Fitting a nanobody to the strand and loops of TonB

An exposed protein strand poses a mixed chemical problem: its backbone and polar side chains need hydrogen bonds to replace any water a binder displaces, while its greasy side chains need a close fit. Our site, on the energy transducer TonB from Marinomonas, combines such a strand with neighboring loops and helical surface. All structures and effects described here are computed predictions, plausible but untested by experiment.

The target sequence is: MAHNKRYPRASRRRNEEGVVSLSFVAHADGSVSDVSITKSSGYKRLDNAVLDMIKRSVPLPVFTKGMVESELRINLPVSFKLSDYR

The starting nanobody is: QVQLVESGGGLVQAGGSLRLSCAASGFTFSLYEMHWYRQAPGKEREWVAAIDGDDGSTHYADSVKGRFTISRDNAKNTVYLQMNSLKPEDTAVYYCNVLTFGGGTGLGAYWGQGTQVTVSA

Folding the sequences together gives this model.
């Protein structure tokens, strides 16, 4: 799952930082459904980057072989900090 | 490198208590939801409990609700599972787990090596 999170270049130039909180249902085959942002970063560009990220991240590595659950609700924070990318 | 190390397992009589710990490193611990799972011999691994990184909200499987308590200490990068009123059916290897970027940009599911809990009748 390399390079799933991408910091938008326009956001980096504008010093936009924050945490986007995402909620979704993960399924045993690695697909996701019921995707929503539960906490905005305050910047639409960062929020949209997270929605794009989750699309590129399927199939998700939530389940290992032999797990009982067919699905799980997952809350995933996605952090954008300039210090992580400079 | 995400690293999760469980400890605190052991042998205990039914009705007893144990407290498990999971020491975490290699990611921003306070941001991420942490989970406990367990796997009994010959059975599939099952989810036990979760604690949110943001507000500390907790969630439990029905089989442990009211007996187990998950908690976290963000200053120590550690998640705990307090297990009370233990039953022989709780016998399993207990694993902590996190879904995180590992300090990079790739999303991964990370597991500890597990700690054995054995509950005798």
């Amino acid at each position: 799952m390399a390079h799933n999170k991408r910091y938008p270049r326009a956001s980096r130039r504008r010093n936009e930082e924050g945490v986007v909180s995402l909620s979704f249902v993960a399924h045993a085959d690695g697909s996701v459904s019921d995707v929503s942002i539960t906490k905005s970063s305050g910047y639409k560009r960062l929020d949209n980057a997270v929605l794009d990220m989750i699309k590129r991240s399927v199939p998700l590595p939530v389940f290992t072989k032999g797990m009982v659950e067919s699905e799980l609700r997952i809350n995933l924070p996605v952090s954008f900090k300039l210090s992580d990318y400079r | 490198q995400v690293q999760l190390v469980e400890s605190g397992g052991g042998l205990v009589q039914a009705g007893g208590s144990l407290r498990l710990s999971c020491a975490a490193s290699g990611f921003t611990f306070s941001l991420y939801e942490m989970h406990w799972y367990r796997q009994a011999p010959g059975k599939e691994r099952e989810w036990v409990a979760a604690i949110d990184g943001d507000d500390g909200s907790t969630h439990y499987a029905d089989s442990v609700k009211g007996r187990f308590t998950i908690s976290r200490d963000n200053a120590k990068n550690t998640v705990y599972l307090q297990m009370n009123s233990l039953k022989p059916e709780d016998t399993a290897v207990y694993y902590c787990n996190v879904l995180t970027f590992g300090g990079g940009t790739g999303l991964g599911a990370y597991w500890g090596q597990g700690t054995q809990v054995t509950v005798s009748a």

Numbering runs sequentially along each chain, not by an antibody scheme. The nanobody's framework lies against the target loop around Met67, while its binding loops CDR1 and CDR3 meet the target strand around Leu76. Each mutant is built on, and compared with, the best design so far, called the template.

Leu31Met, in CDR1, is predicted to improve binding. Leucine only grazes the target's Pro77 and Ser79, whereas methionine settles against Val19 and Pro77, probably because its longer, flexible chain reaches this nonpolar patch more easily. Met31 joins the template.

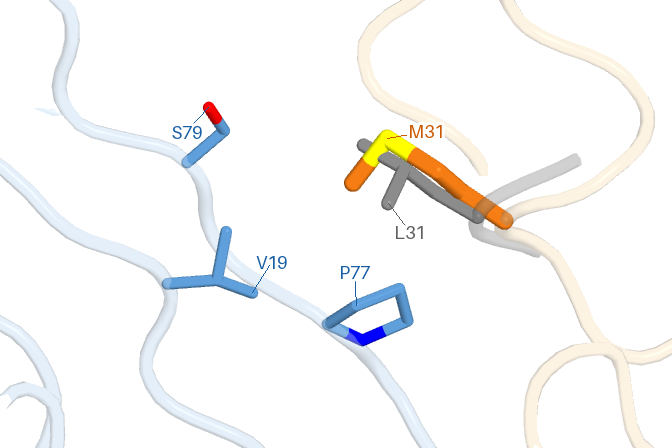
Leu31Met, with the old side chain in gray, the new one in orange, and target residues Val19, Pro77 and Ser79 in blue. Only one of the repeated predictions is pictured each time, with dashes for its possible hydrogen bonds; the description keeps to bonds found in a majority of the models.

Next door, Tyr32His is predicted to impair binding. Tyrosine covers the target's Leu76 and Pro77, but the smaller histidine reaches only Pro77. Leu76 also loses the binder's Phe101 and picks up its Leu99, possibly a poorer arrangement. The template keeps tyrosine.

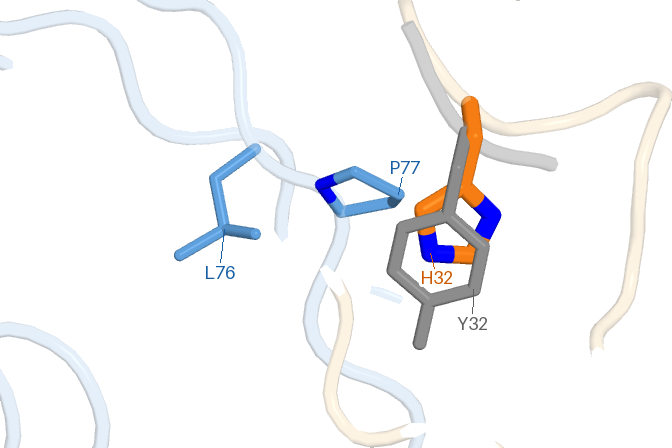
Tyr32His beside target residues Leu76 and Pro77.

In CDR3, Ala109His is predicted to impair binding severely. Alanine's methyl group rests on the target's Pro61, and with histidine the model finds no reliable way to dock the nanobody. The ring may be too bulky for this spot.

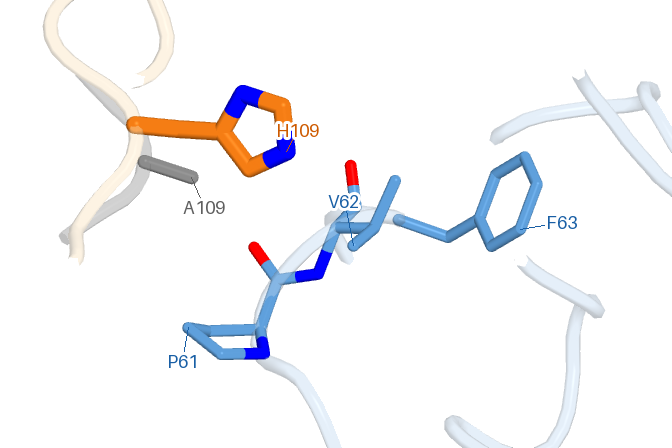
Ala109His with the target's Pro61, Val62 and Phe63.

A large loss of binding is predicted for Phe101Gln, also in CDR3. Phenylalanine lies against the target's Lys5, Met53, Leu76 and Val78, a mostly hydrophobic group that an amide probably suits poorly. The mutant has no convincing bound structure.

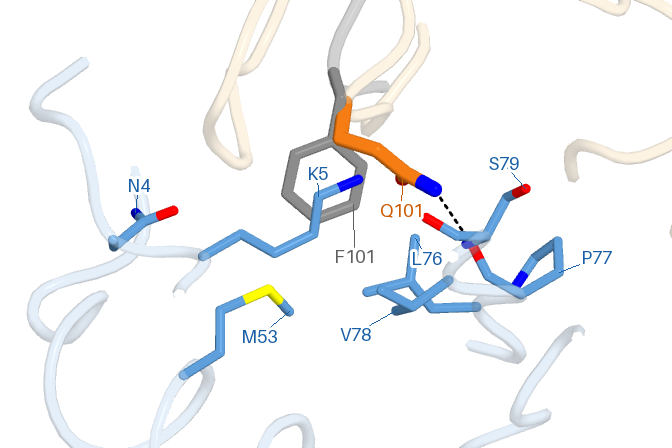
Phe101Gln among target residues including Lys5, Met53, Leu76 and Val78.

Leu107Tyr, in the same loop, is predicted to impair binding sharply. Leucine makes a nonpolar contact with the target's Leu76, where a longer, rigid aromatic side chain may not fit. How this mutant would sit is uncertain.

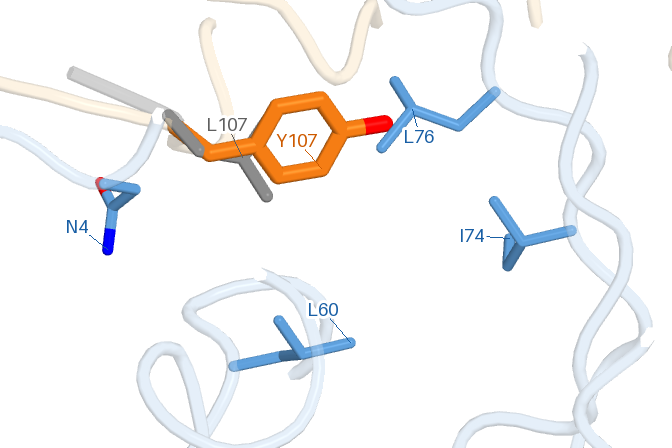
Leu107Tyr, overlaid on the template's pose, near target residues Asn4, Leu60, Ile74 and Leu76.

With Leu107Ala, predicted binding also falls steeply, and no dependable complex emerges. A methyl group is presumably too short to replace leucine against the target's Leu76. The template still carries only Leu31Met.

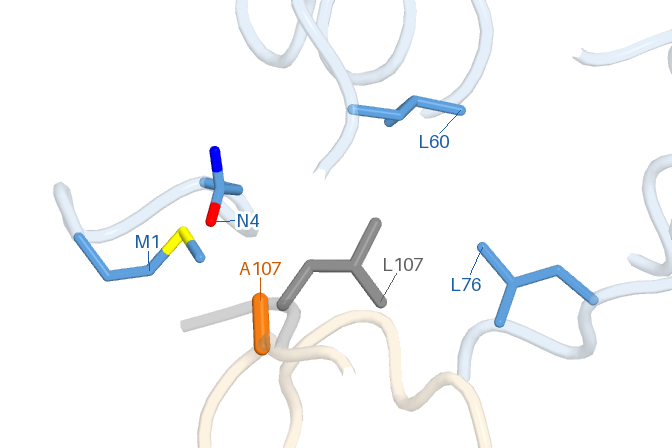
Leu107Ala, overlaid on the template's pose, near target residues including Leu60 and Leu76.

Glu33Gln, in CDR1, is predicted to improve binding. Glutamate hydrogen-bonds to both the backbone and side chain of the target's Asn75. Glutamine keeps the backbone bond and rests against that residue, while the binder's Asp52 gains a hydrogen bond to Asn75 and its Thr105 bonds to the backbone of target Ala2. A neutral amide may be cheaper to bury here than a charge. Gln33 is carried forward.

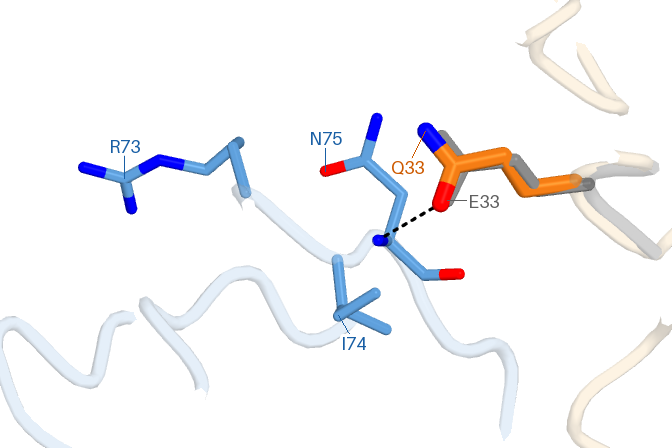
Glu33Gln alongside the target's Arg73, Ile74 and Asn75.

Ala109His, tried on this new template, is again predicted to impair binding greatly. Histidine leaves the target's Pro61 to contact Val62 and hydrogen-bond to its backbone. Meanwhile the binder's Tyr32 loses target Leu76, and its Thr105 and Leu107 lose hydrogen bonds to target Ala2 and Asn4. Accommodating the ring seems to cost more than the new bond repays.

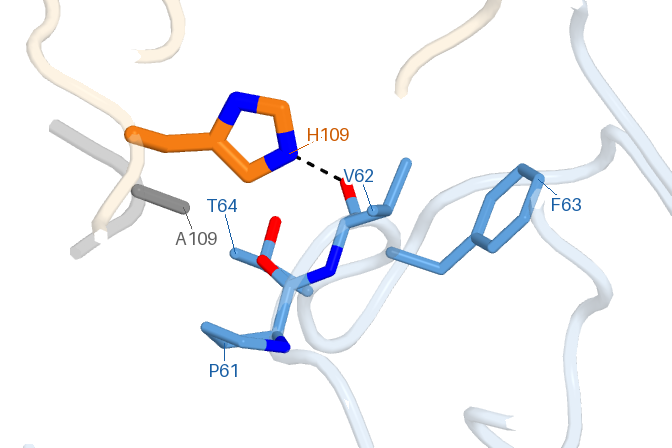
Ala109His with target residues Pro61 through Thr64.

Phe101Asn brings a major predicted impairment. The ring that contacts the target's Lys5, Met53, Leu76 and Val78 gives way to a short polar amide, and, as with glutamine, the nanobody cannot be placed with confidence.

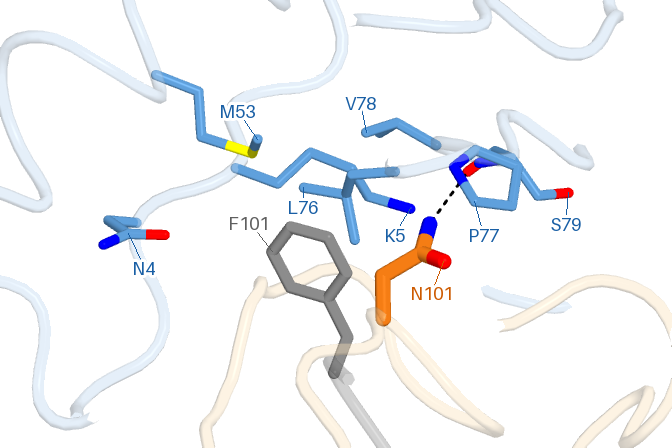
Phe101Asn amid target residues including Lys5, Met53, Leu76 and Val78.

For Leu107Ser, the prediction is much weaker binding. In this template leucine touches the target's Asn4 and Leu76, and its backbone hydrogen-bonds to Asn4. Serine yields no trustworthy pose, plausibly because it offers too little nonpolar surface.

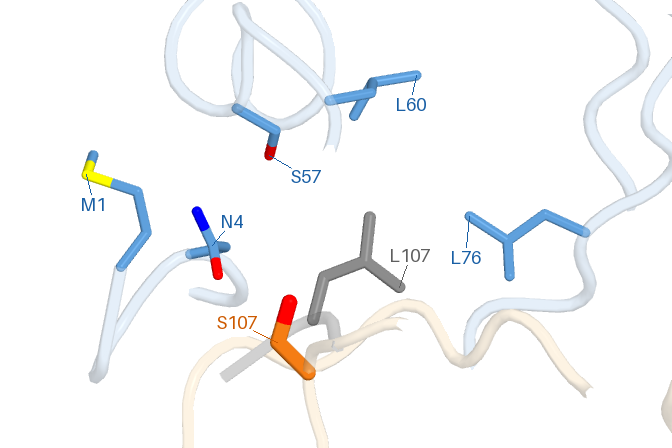
Leu107Ser, overlaid on the template's pose, near target residues including Asn4, Leu60 and Leu76.

Tyr32His, now beside Gln33, is predicted to improve binding. Histidine again keeps the target's Pro77 and gives up Leu76. This time, however, the binder's Gln33 gains contact with target Ile74, and its Arg45 forms a backbone hydrogen bond with target Gly66. These gains may outweigh the loss of Thr105's bond to target Ala2 and Leu107's contact with target Asn4. Only residue 33 differs from the earlier attempt, so a neighbor can reverse a substitution's predicted effect. His32 enters the template.

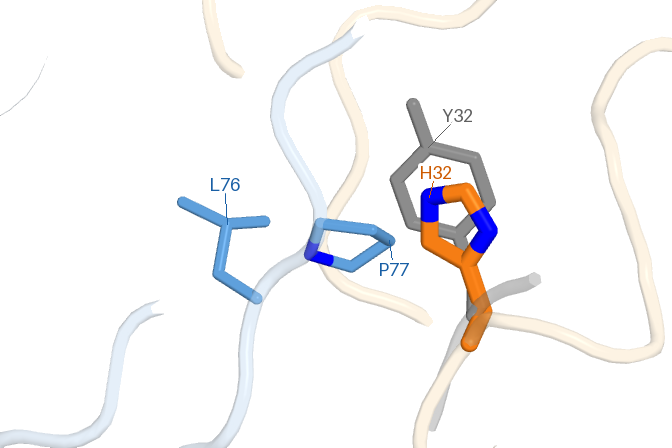
Tyr32His next to the target's Leu76 and Pro77.

Phe101Val is predicted to impair binding. Valine still meets the target's Lys5, Met53 and Val78, but backbone hydrogen bonds vanish between binder Arg45 and target Gly66, and between binder Thr105 and target Lys5. The smaller side chain may hold its partners only by shifting the interface.

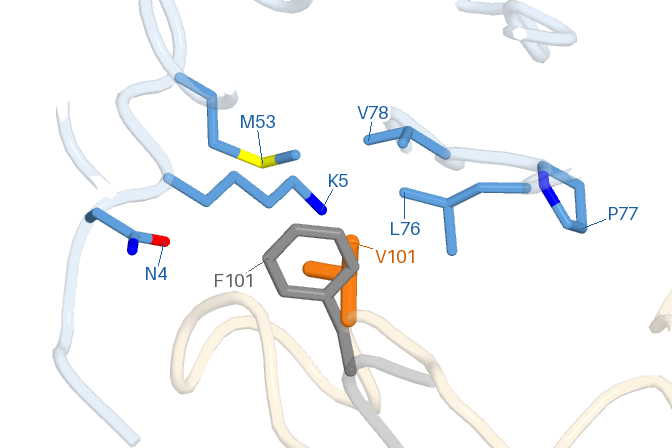
Phe101Val with target residues including Lys5, Met53 and Val78.

Gln33Phe is expected to impair binding badly. Glutamine lies along the target's Ile74 and Asn75 and bonds to the latter's backbone, which a phenyl ring cannot do. That may be why no credible complex appears.

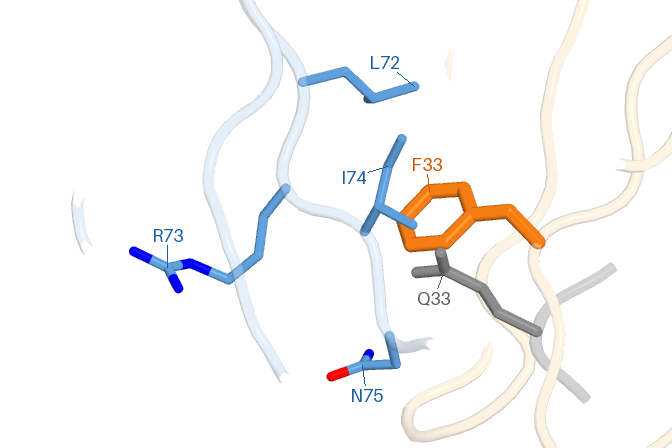
Gln33Phe beside target residues Leu72 through Asn75.

With Phe101Ser, binding is predicted to weaken. Serine loses the target's Met53 and merely brushes Lys5, Pro77, Val78 and Ser79. The binder's Leu107 picks up Met53, but its Gln33 stops packing against target Asn75, and its Arg45 and Trp47 lose hydrogen bonds to target Gly66 and Glu69. The contacts do not explain why serine does less harm than the amides.

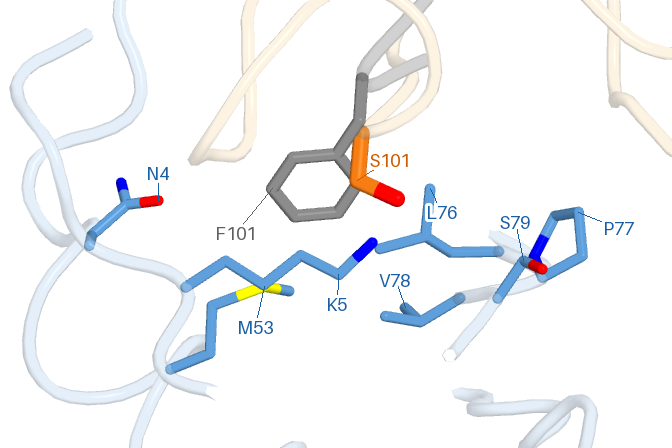
Phe101Ser near target residues including Lys5, Met53, Pro77, Val78 and Ser79.

His32Trp is predicted to impair binding heavily. Tryptophan sits on the target's Leu76 instead of Pro77. The binder's Met31, Glu44 and Leu107 gain contacts, but its Gln33, Leu99 and Phe101 lose target Ile74, Pro61 and Val78, respectively. The large ring probably displaces more valuable packing than it adds.

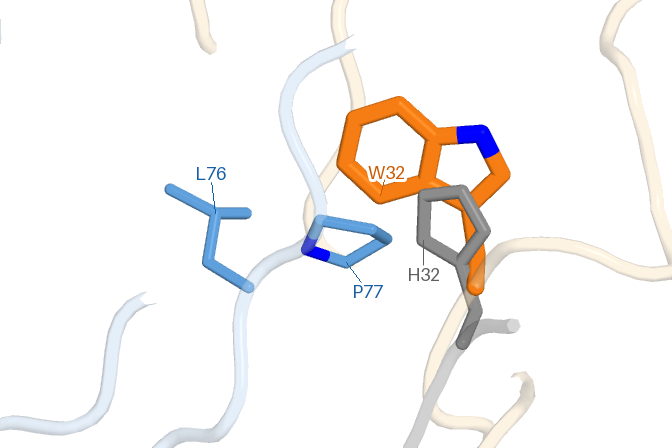
His32Trp with the target's Leu76 and Pro77.

Leu107Ile lowers predicted binding. Isoleucine retains the target's Leu76 and adds Leu60 and Pro61, so the contacts alone do not account for the result. Branching closer to the backbone may suit the loop's shape less well.

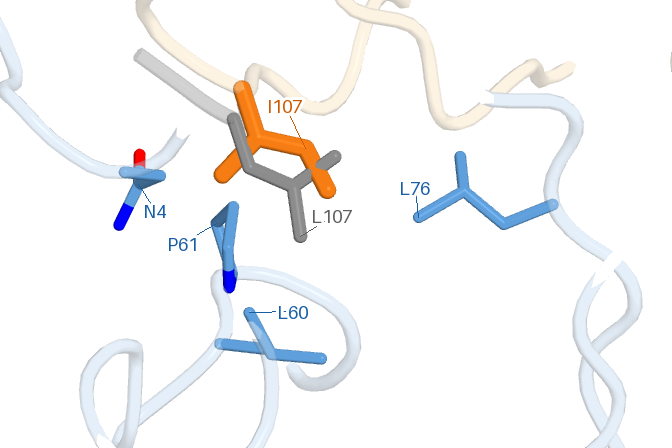
Leu107Ile among target residues Asn4, Leu60, Pro61 and Leu76.

For Gln33Arg, the model predicts greatly impaired binding and offers no clear docking. Long, charged arginine probably cannot reproduce glutamine's fit against the target's Ile74 and Asn75, or the geometry of its backbone hydrogen bond.

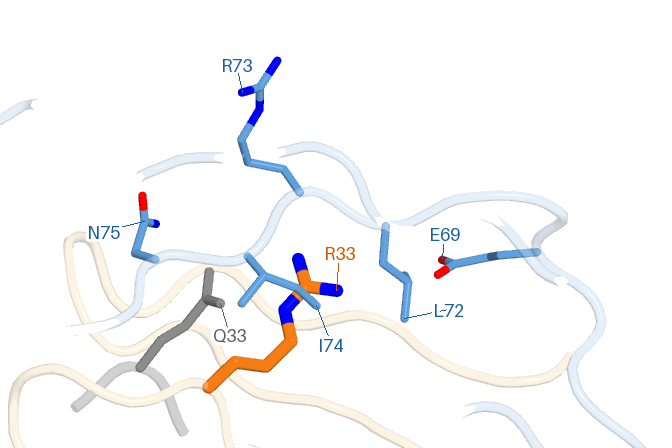
Gln33Arg near the target's Glu69 and Leu72 through Asn75.

Leu99Lys, in CDR3, is predicted to impair binding drastically. Leucine nestles against the target's Pro61 and Val62, while the lysine mutant has no well-defined pose. Burying a charge on this nonpolar surface is a likely cause.

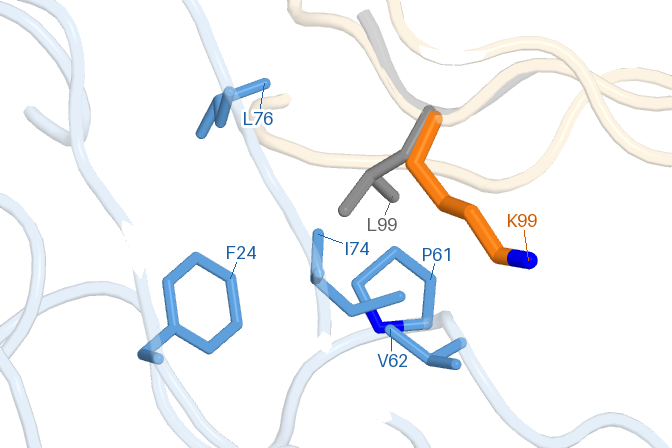
Leu99Lys, overlaid on the template's pose, near target residues Phe24, Pro61, Val62, Ile74 and Leu76.

The best design is Leu31Met/Tyr32His/Glu33Gln, which has a confidently modelled interface and is predicted to bind far better than the starting nanobody.

Its sequence is: QVQLVESGGGLVQAGGSLRLSCAASGFTFSMHQMHWYRQAPGKEREWVAAIDGDDGSTHYADSVKGRFTISRDNAKNTVYLQMNSLKPEDTAVYYCNVLTFGGGTGLGAYWGQGTQVTVSA

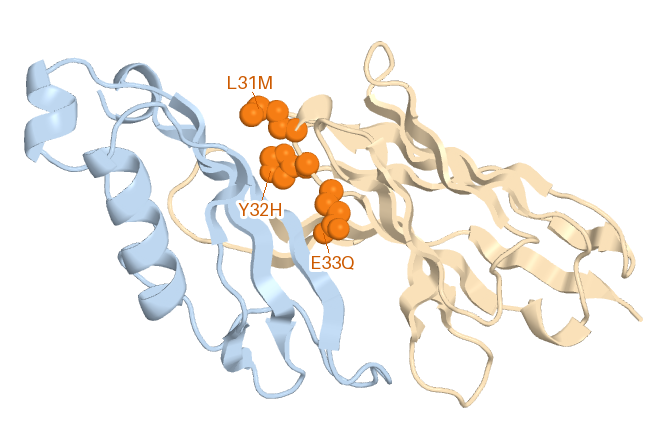
The final complex, with the target in pale blue, the binder in pale orange, and side chains that differ from the start as orange spheres.

In the binder's CDR1, the predictions favor flexible, nonpolar methionine at 31 against target Val19 and Pro77, and a neutral amide at 33 that bonds to the backbone of target Asn75. Histidine is preferred at 32, on target Pro77, but only once Gln33 is present. Tryptophan at 32 and phenylalanine or arginine at 33 are strongly disfavored.

In CDR3, they favor the original hydrophobic side chains: Leu99 on target Pro61 and Val62, Phe101 on target Lys5, Met53 and Val78, Leu107 on target Leu76, and little Ala109 on target Pro61. Framework contacts with target Gly66 through Glu69 complete the interface, though no substitution tests them directly. On these predictions, the things to avoid at those CDR3 positions are added polarity or charge and changes of size or branching, even when they bring new contacts.